# Designing a nanobody against a Bacillaceae transposase

The target, a Bacillaceae transposase or one domain of it: MTPFGAKTQTAKLAAKQMLKNIQRIGRVAWDRTVRQYVDKLPISKSAKSTLKKYIAYQSLTEVLNVVIDFSGTITNALSKQFQKMGCPAWLADMAARALVTLLL

The starting nanobody, numbered sequentially along its chain: EVQLVESGGGLVQPGGSLRLSCTTSTSILSFKVVGWYRQAPGKQRELVASIFNNDITNYADSMKGRFTISRDNARNTVFLEMNNLTTEDTAVYYCNAVRISRGFIEYDYWGQGTQVTVSS

Folding the sequences together gives this model.
Amino acid sequence: MTPFGAKTQTAKLAAKQMLKNIQRIGRVAWDRTVRQYVDKLPISKSAKSTLKKYIAYQSLTEVLNVVIDFSGTITNALSKQFQKMGCPAWLADMAARALVTLLL
Amino acid sequence: EVQLVESGGGLVQPGGSLRLSCTTSTSILSFKVVGWYRQAPGKQRELVASIFNNDITNYADSMKGRFTISRDNARNTVFLEMNNLTTEDTAVYYCNAVRISRGFIEYDYWGQGTQVTVSS
Repeated sequence: MTPFGAKTQTAKLAAKQMLKNIQRIGRVAWDRTVRQYVDKLPISKSAKSTLKKYIAYQSLTEVLNVVIDFSGTITNALSKQFQKMGCPAWLADMAARALVTLLL
Repeated sequence: EVQLVESGGGLVQPGGSLRLSCTTSTSILSFKVVGWYRQAPGKQRELVASIFNNDITNYADSMKGRFTISRDNARNTVFLEMNNLTTEDTAVYYCNAVRISRGFIEYDYWGQGTQVTVSS
């Protein structure tokens, strides 16, 4: 996966592709994938529960529609949006990186 | 030139099983997603199952756990294991592969299809 163009176009194009890919995956398969992926992470049960909530299908769909208009890289845009929603910075960064890995 | 070749279709009795194969002429992992669609006479083509290059799988609700999609990377092949077949599963089954370029441009590739007929 290779970003291209200006930073605004990188976040916008990547977010649009993530939306297409998550829609292809569908809610049931995505939420299952999130559980399986997050449960294997070396973080507390509380952090796992929080992460699953932020990247679950419905929440992520809403986030992606917002970050389409952000500048910068898709990873930074996602992290900033999760932080704005109340996610601690370290966990927001982890969520953003997981999403790039899983969807791009 | 990308080619998708389906095989494994045929005639089977209700309750029976079939395994469909889709072999690609290029590396199977070069596609973001490879999947199976089907089209029964008089109906629209519908998704059956898909598998992503990171192993995420998706199934249409109507399959209810009867179908399993899997991939053999070394053989560039995606499989659809179909169990407990009913006459409602009678259709032409198509392999579809989607490649996404570095500019996020999608390229769709389709096989010619393989007939599955479930009849007593």

All structures and binding effects here are predicted by computation, not measured in a laboratory.

## The CDR3 loop and its neighbors

What does Glu106Arg do in the binder's CDR3?

Prediction: It is expected to diminish binding sharply, and no reliable pose emerges. Glu106 hydrogen-bonds to target Gln17 and forms a salt bridge with target Arg24. Reversing its charge probably turns that attraction into repulsion.

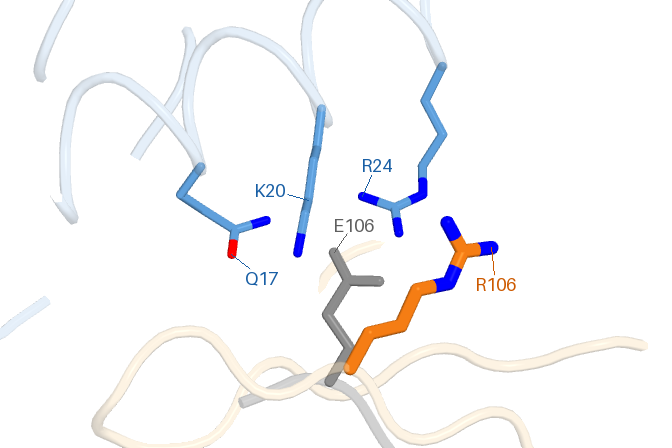
Glu106Arg overlaid on the earlier pose near target Gln17, Lys20 and Arg24, with the old side chain gray, the new one orange and target residues blue. The close-ups each come from a single predicted structure, whose polar contacts are dashed; the text goes by what most predictions agree on, which may be fewer bonds.

How does Arg99Leu, in the same loop, fare?

Prediction: This mutation is predicted to diminish binding greatly, leaving the docking uncertain. Binder Arg99 has no consistent target contact, so contacts cannot explain the loss. It may support the loop's shape.

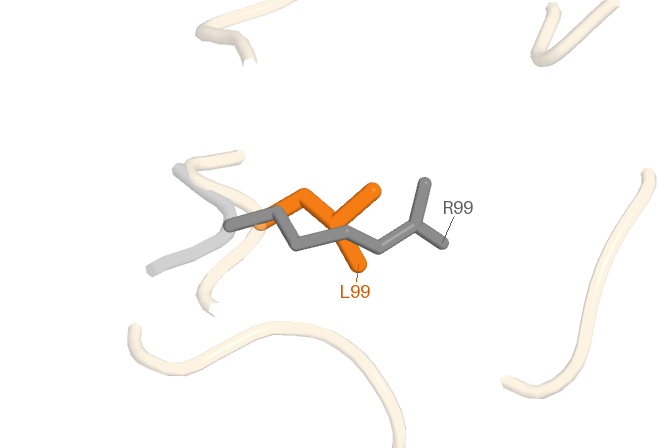
Arg99Leu overlaid on the earlier pose, with no target residue close enough to show.

What happens with Phe52Gln/Ile56Phe/Asn58Asp in CDR2, together with Gly103Arg in CDR3?

Prediction: The set is expected to diminish binding severely, with no dependable pose. Binder Phe52, Ile56 and Asn58 all rest against target Ile25, and Asn58 also hydrogen-bonds to the backbone of target Arg24. Binder Gly103 has no lasting contact. Disrupting the cluster around Ile25 is a plausible cause, but no single mutation can be blamed.

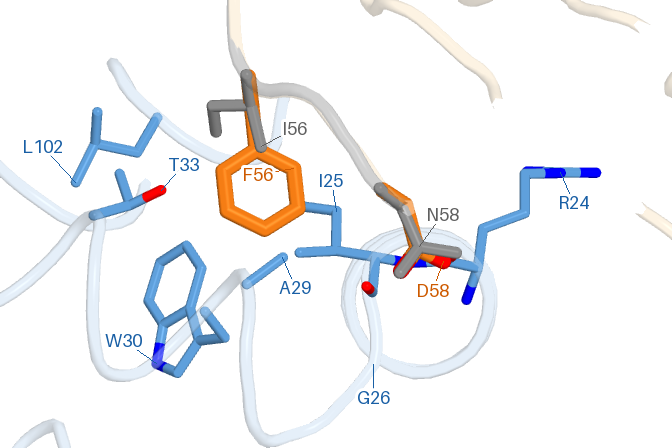
Ile56Phe and Asn58Asp overlaid on the earlier pose, near target Arg24, Ile25, Trp30 and Thr33.

And Ile100Asn in CDR3?

Prediction: Modelled binding diminishes steeply, and the complex has no trustworthy pose. Binder Ile100 lies against target Gln17. Although glutamine has a polar tip, its stem offers nonpolar surface, which asparagine probably covers less well.

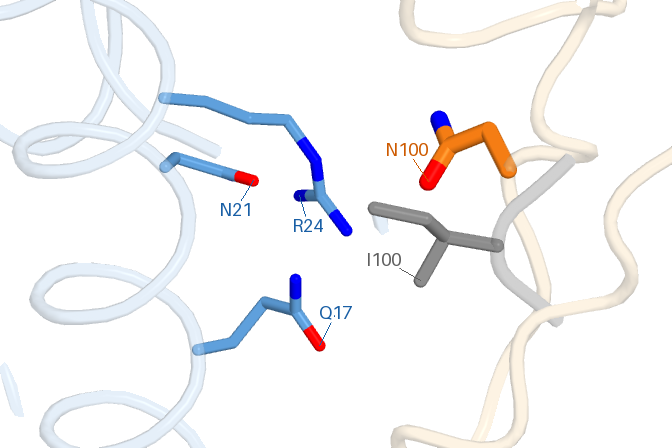
Ile100Asn overlaid on the earlier pose, near target Gln17, Asn21 and Arg24.

## CDR1 and CDR2

What comes of Val33Asn/Phe52Arg/Ile56Glu/Asn58Arg?

Prediction: Together they are predicted to diminish binding heavily, without a convincing pose. Binder Val33 only grazes target Arg24, but the other three residues surround target Ile25. Three charges around that hydrophobic side chain seem a poor match, though their effects are not separated.

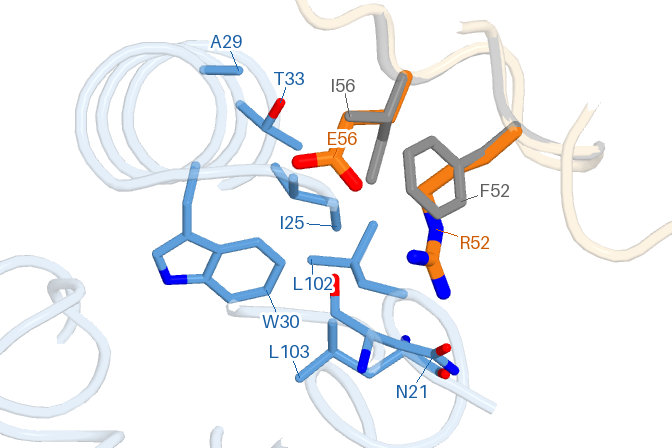
Ile56Glu and Phe52Arg overlaid on the earlier pose, near target Ile25, Trp30, Thr33 and Leu103.

What does Thr57Ile do in CDR2?

Prediction: It boosts predicted binding, and this variant becomes the current lead. Both binder residues hydrogen-bond to target Arg32 through their backbone, so the contacts leave the gain unexplained.

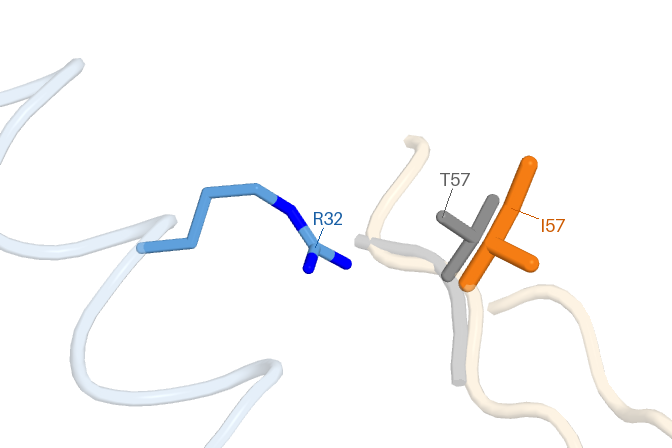
Thr57Ile beside target Arg32.

## The loops facing target Gln17 and Arg24

How does Phe104Tyr in CDR3 compare with the current lead?

Prediction: Computed binding is about the same, so the lead stays. Both rings lie against target Leu13, Ala14, Gln17 and Leu104, though tyrosine loses a contact with target Gln9. The shared aromatic ring probably does most of the work.

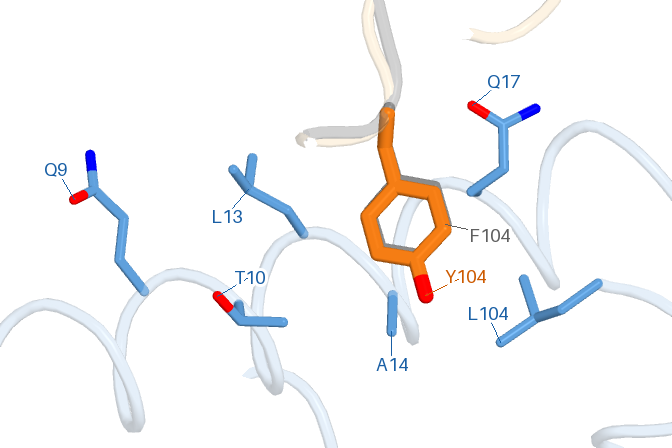
Phe104Tyr among target Gln9, Leu13, Ala14, Gln17 and Leu104.

What about Val33Ile in CDR1?

Prediction: Binding is expected to hold steady, and the mutation is set aside. The extra carbon turns a glancing touch on target Arg24 into fuller packing, and binder Phe52 gains contact with target Asn21, without an evident benefit.

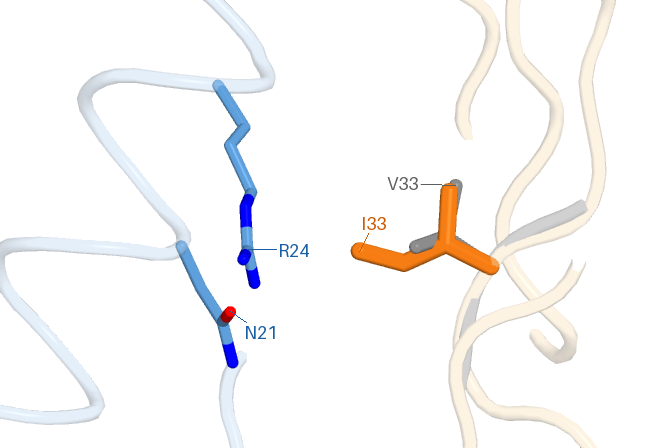
Val33Ile near target Asn21 and Arg24.

What follows from Val98Tyr at the base of CDR3?

Prediction: It is predicted to diminish binding drastically, and the pose becomes uncertain. Binder Val98 just brushes target Arg24. A much larger ring may crowd this spot or displace the loop.

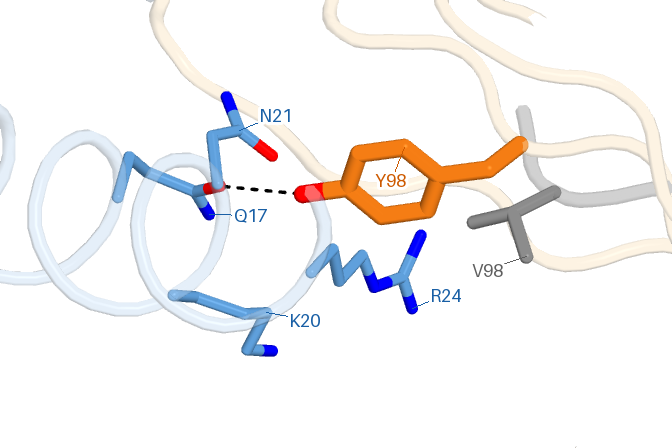
Val98Tyr overlaid near target Gln17, Lys20, Asn21 and Arg24.

## The turns of CDR2 and CDR3

How does Asp55Ile in CDR2 turn out?

Prediction: It is expected to boost binding and joins Ile57 in the current lead. Neither side chain contacts the target consistently, but the neighbors rearrange. Binder Phe52 gains packing with target Asn21 and Leu103, and binder Asn53 hydrogen-bonds to the backbone of target Thr101. Binder Asn54 and Asn58 lose their bonds to the backbones of target Leu102 and Arg24, and Asn58 stops packing against Ile25. The benefit may come from reseating the loop.

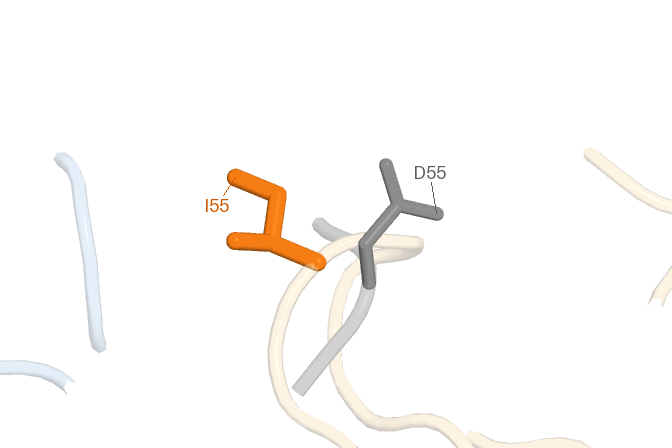
Asp55Ile, with no target residue close enough to show.

What does Arg102Met do in CDR3?

Prediction: Modelled binding is essentially unchanged, as is the lead. Binder Arg102 touches target Phe4 and makes a backbone hydrogen bond to target Gln9. Methionine keeps neither contact, suggesting that both are dispensable.

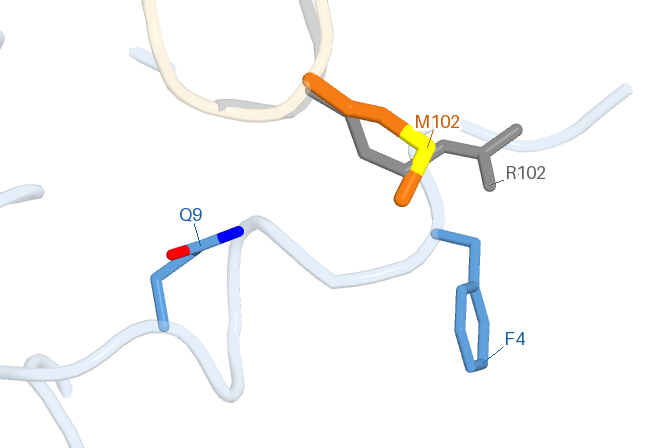
Arg102Met near target Phe4 and Gln9.

What about Phe52Arg/Arg102Asp/Phe104Val/Glu106Tyr, spanning both loops?

Prediction: The combination is predicted to diminish binding markedly, with no credible pose. It removes the binder's ring against target Ile25 and Leu103, its ring against Leu13 and Ala14, and its salt bridge to Arg24. Any of these losses could contribute, as could the charge reversal at binder position 102.

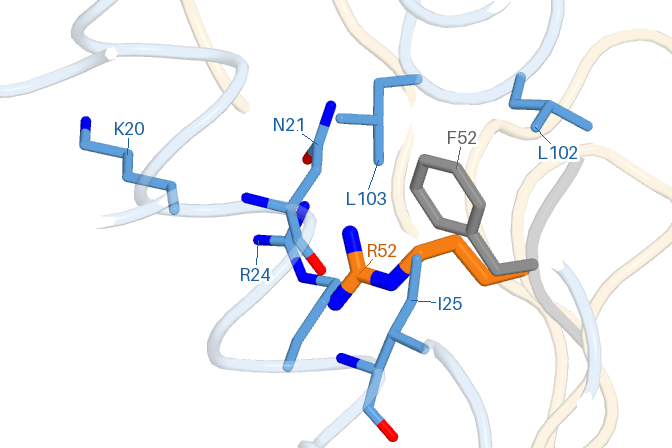
Phe52Arg overlaid on the earlier pose, near target Asn21, Arg24, Ile25 and Leu103.

And Phe52Tyr on its own?

Prediction: It is expected to diminish binding by a wide margin. The binder's tyrosine still lies against target Asn21, Ile25 and Leu103, and adds hydrogen bonds to Asn21 and the Leu103 backbone, but loses packing with target Arg24. Perhaps the new bonds cannot repay the cost of fitting a hydroxyl into this snug, partly hydrophobic site.

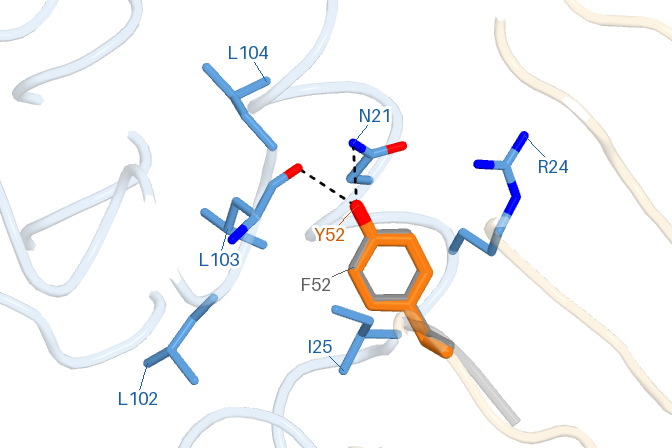
Phe52Tyr among target Asn21, Arg24, Ile25 and Leu103.

## Across the three loops

What happens with Val33Ile/Ile57Asn/Asn58Tyr/Ile100Leu?

Prediction: These mutations are predicted to boost binding, and all four enter the current lead. Binder Asn58, by now bonded to the backbone of target Ile25 and touching Ala29, gives way to a ring lying against target Arg24 and Ile25. The other three positions keep their contacts. Binder Ile55 gains packing with target Leu102, while binder Asn53 loses a bond to that residue's backbone, and contacts with target Phe4 and Gln9 disappear. Tyr58's broad surface may help, but it is never tested alone.

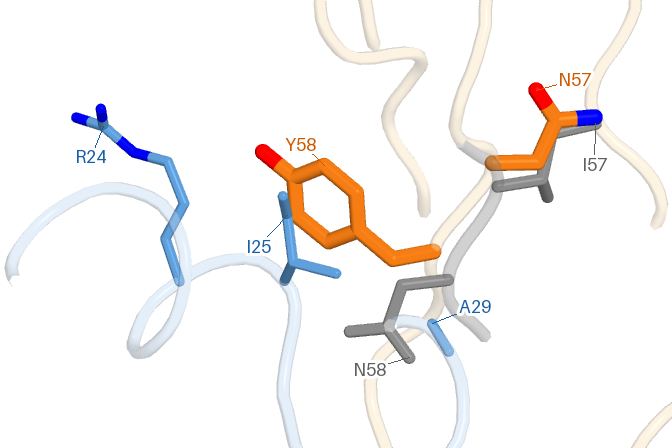
Asn58Tyr and Ile57Asn near target Arg24, Ile25 and Ala29.

How does Lys32Leu/Asn53Ser/Leu100Gln fare?

Prediction: Computed binding diminishes greatly, and the binder shifts position. Binder Lys32 and Asn53 hydrogen-bond to the backbones of target Leu104 and Thr101, respectively, whereas their replacements make only faint contacts. Binder Gln100 merely skims target Gln17, where leucine packs. Each loss could matter, and the last echoes Ile100Asn.

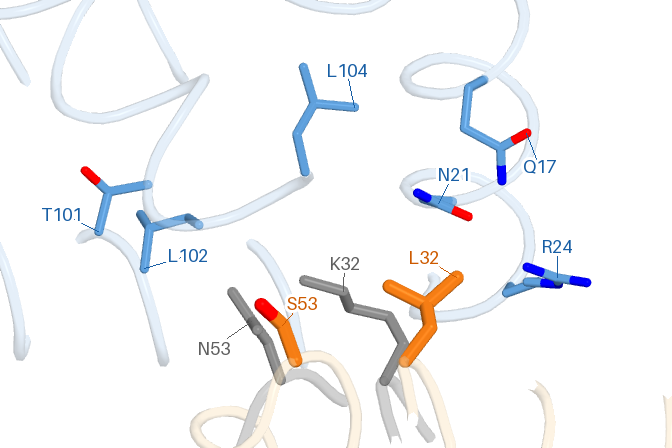
Asn53Ser and Lys32Leu near target Arg24, Thr101, Leu102 and Leu104.

What does Leu100Ile/Phe104Tyr/Ile105Thr do within CDR3?

Prediction: The trio is expected to boost binding and is carried into the current lead. Binder positions 100 and 104 keep their partners, and position 105 has no stable contact before or after. Binder Asn53 regains its bond to the backbone of target Leu102, while binder Ile55 loses contact with that residue. Phe104Tyr alone was neutral earlier, and the contacts do not reveal which mutation helps.

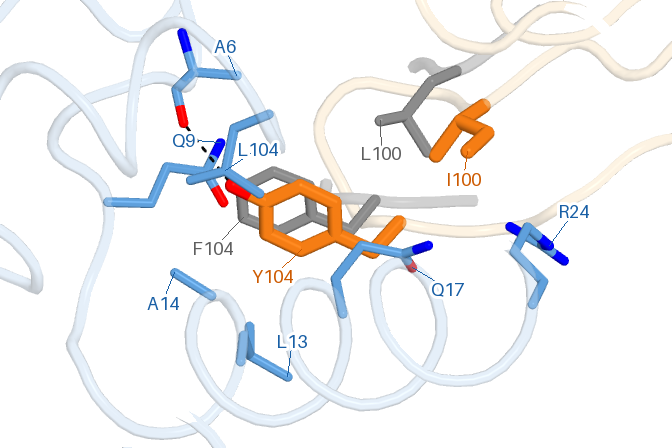
Phe104Tyr and Leu100Ile near target Leu13, Ala14, Gln17 and Leu104.

What about Arg102Lys in CDR3?

Prediction: Expected binding stays level, and the lead is retained. The charge is conserved, and neither binder side chain has a persistent target contact here.

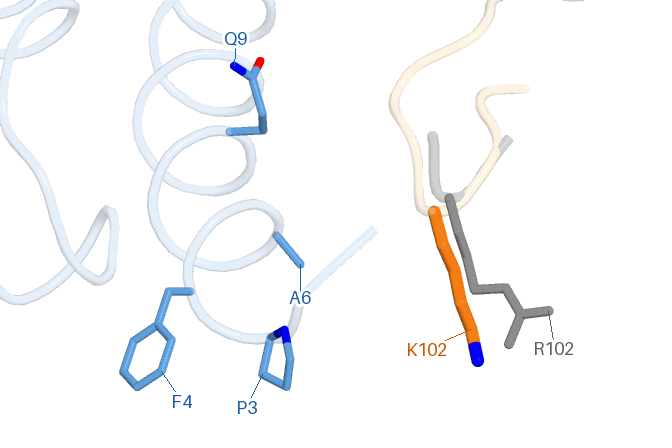
Arg102Lys near target Pro3, Phe4, Ala6 and Gln9.

What comes of Ile56Glu alone in CDR2?

Prediction: It is predicted to diminish binding steeply, so it is not kept. Binder Ile56 nestles against target Ile25, Trp30 and Thr33. With glutamate, that packing gives way to a backbone hydrogen bond to target Arg32, the pose moves, and binder Tyr58 leaves target Arg24. A charge probably suits this largely hydrophobic patch poorly.

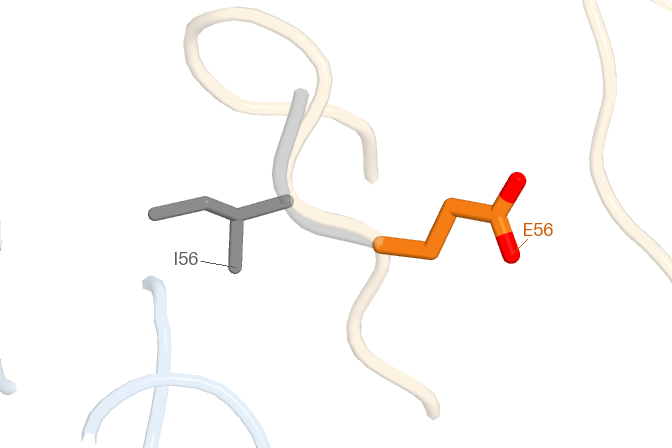
Ile56Glu, with the earlier binder overlaid on the new pose and no target residue close enough to show.

## The whole interface

The best design overall carries Val33Ile/Asp55Ile/Thr57Asn/Asn58Tyr/Phe104Tyr/Ile105Thr. It is predicted to bind far better than the starting nanobody, with a confidently modelled interface.

Its sequence: EVQLVESGGGLVQPGGSLRLSCTTSTSILSFKIVGWYRQAPGKQRELVASIFNNIINYYADSMKGRFTISRDNARNTVFLEMNNLTTEDTAVYYCNAVRISRGYTEYDYWGQGTQVTVSS

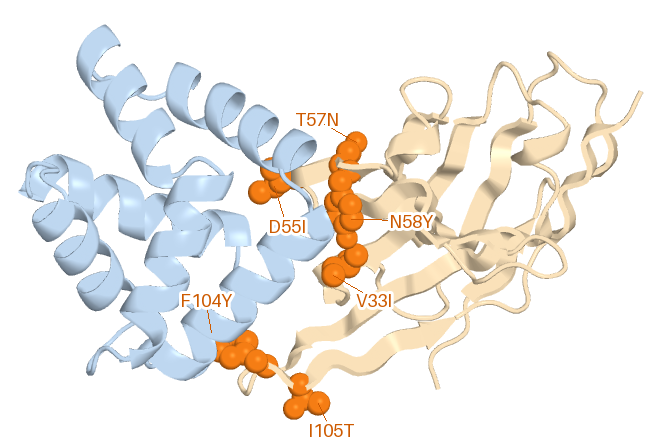
The final complex, with the target pale blue, the binder pale orange and side chains that differ from the start as orange spheres.

The predictions favor hydrophobic packing around target Ile25: phenylalanine at binder position 52 and isoleucine at 56, accompanied in the best design by Tyr58 and by Ile33 against target Arg24. In CDR3, they favor isoleucine or leucine at 100 against target Gln17, and phenylalanine or tyrosine at 104 over target Leu13, Ala14 and Leu104.

Polar contacts complete the favored arrangement. Binder Glu106 pairs with target Lys20 and Arg24, while binder Lys32 and Asn53 hydrogen-bond to the backbone at the target's C-terminal end. Binder position 57 reaches target Arg32 through its backbone and accepts varied side chains, and position 102 tolerates lysine or methionine.

The predictions argue against a positive charge at binder position 106, a negative charge at 56, a polar residue at 100, and tyrosine at 52 or 98. They also favor keeping binder Arg99 and having isoleucine rather than aspartate at 55, although neither position holds a steady target contact in the best design.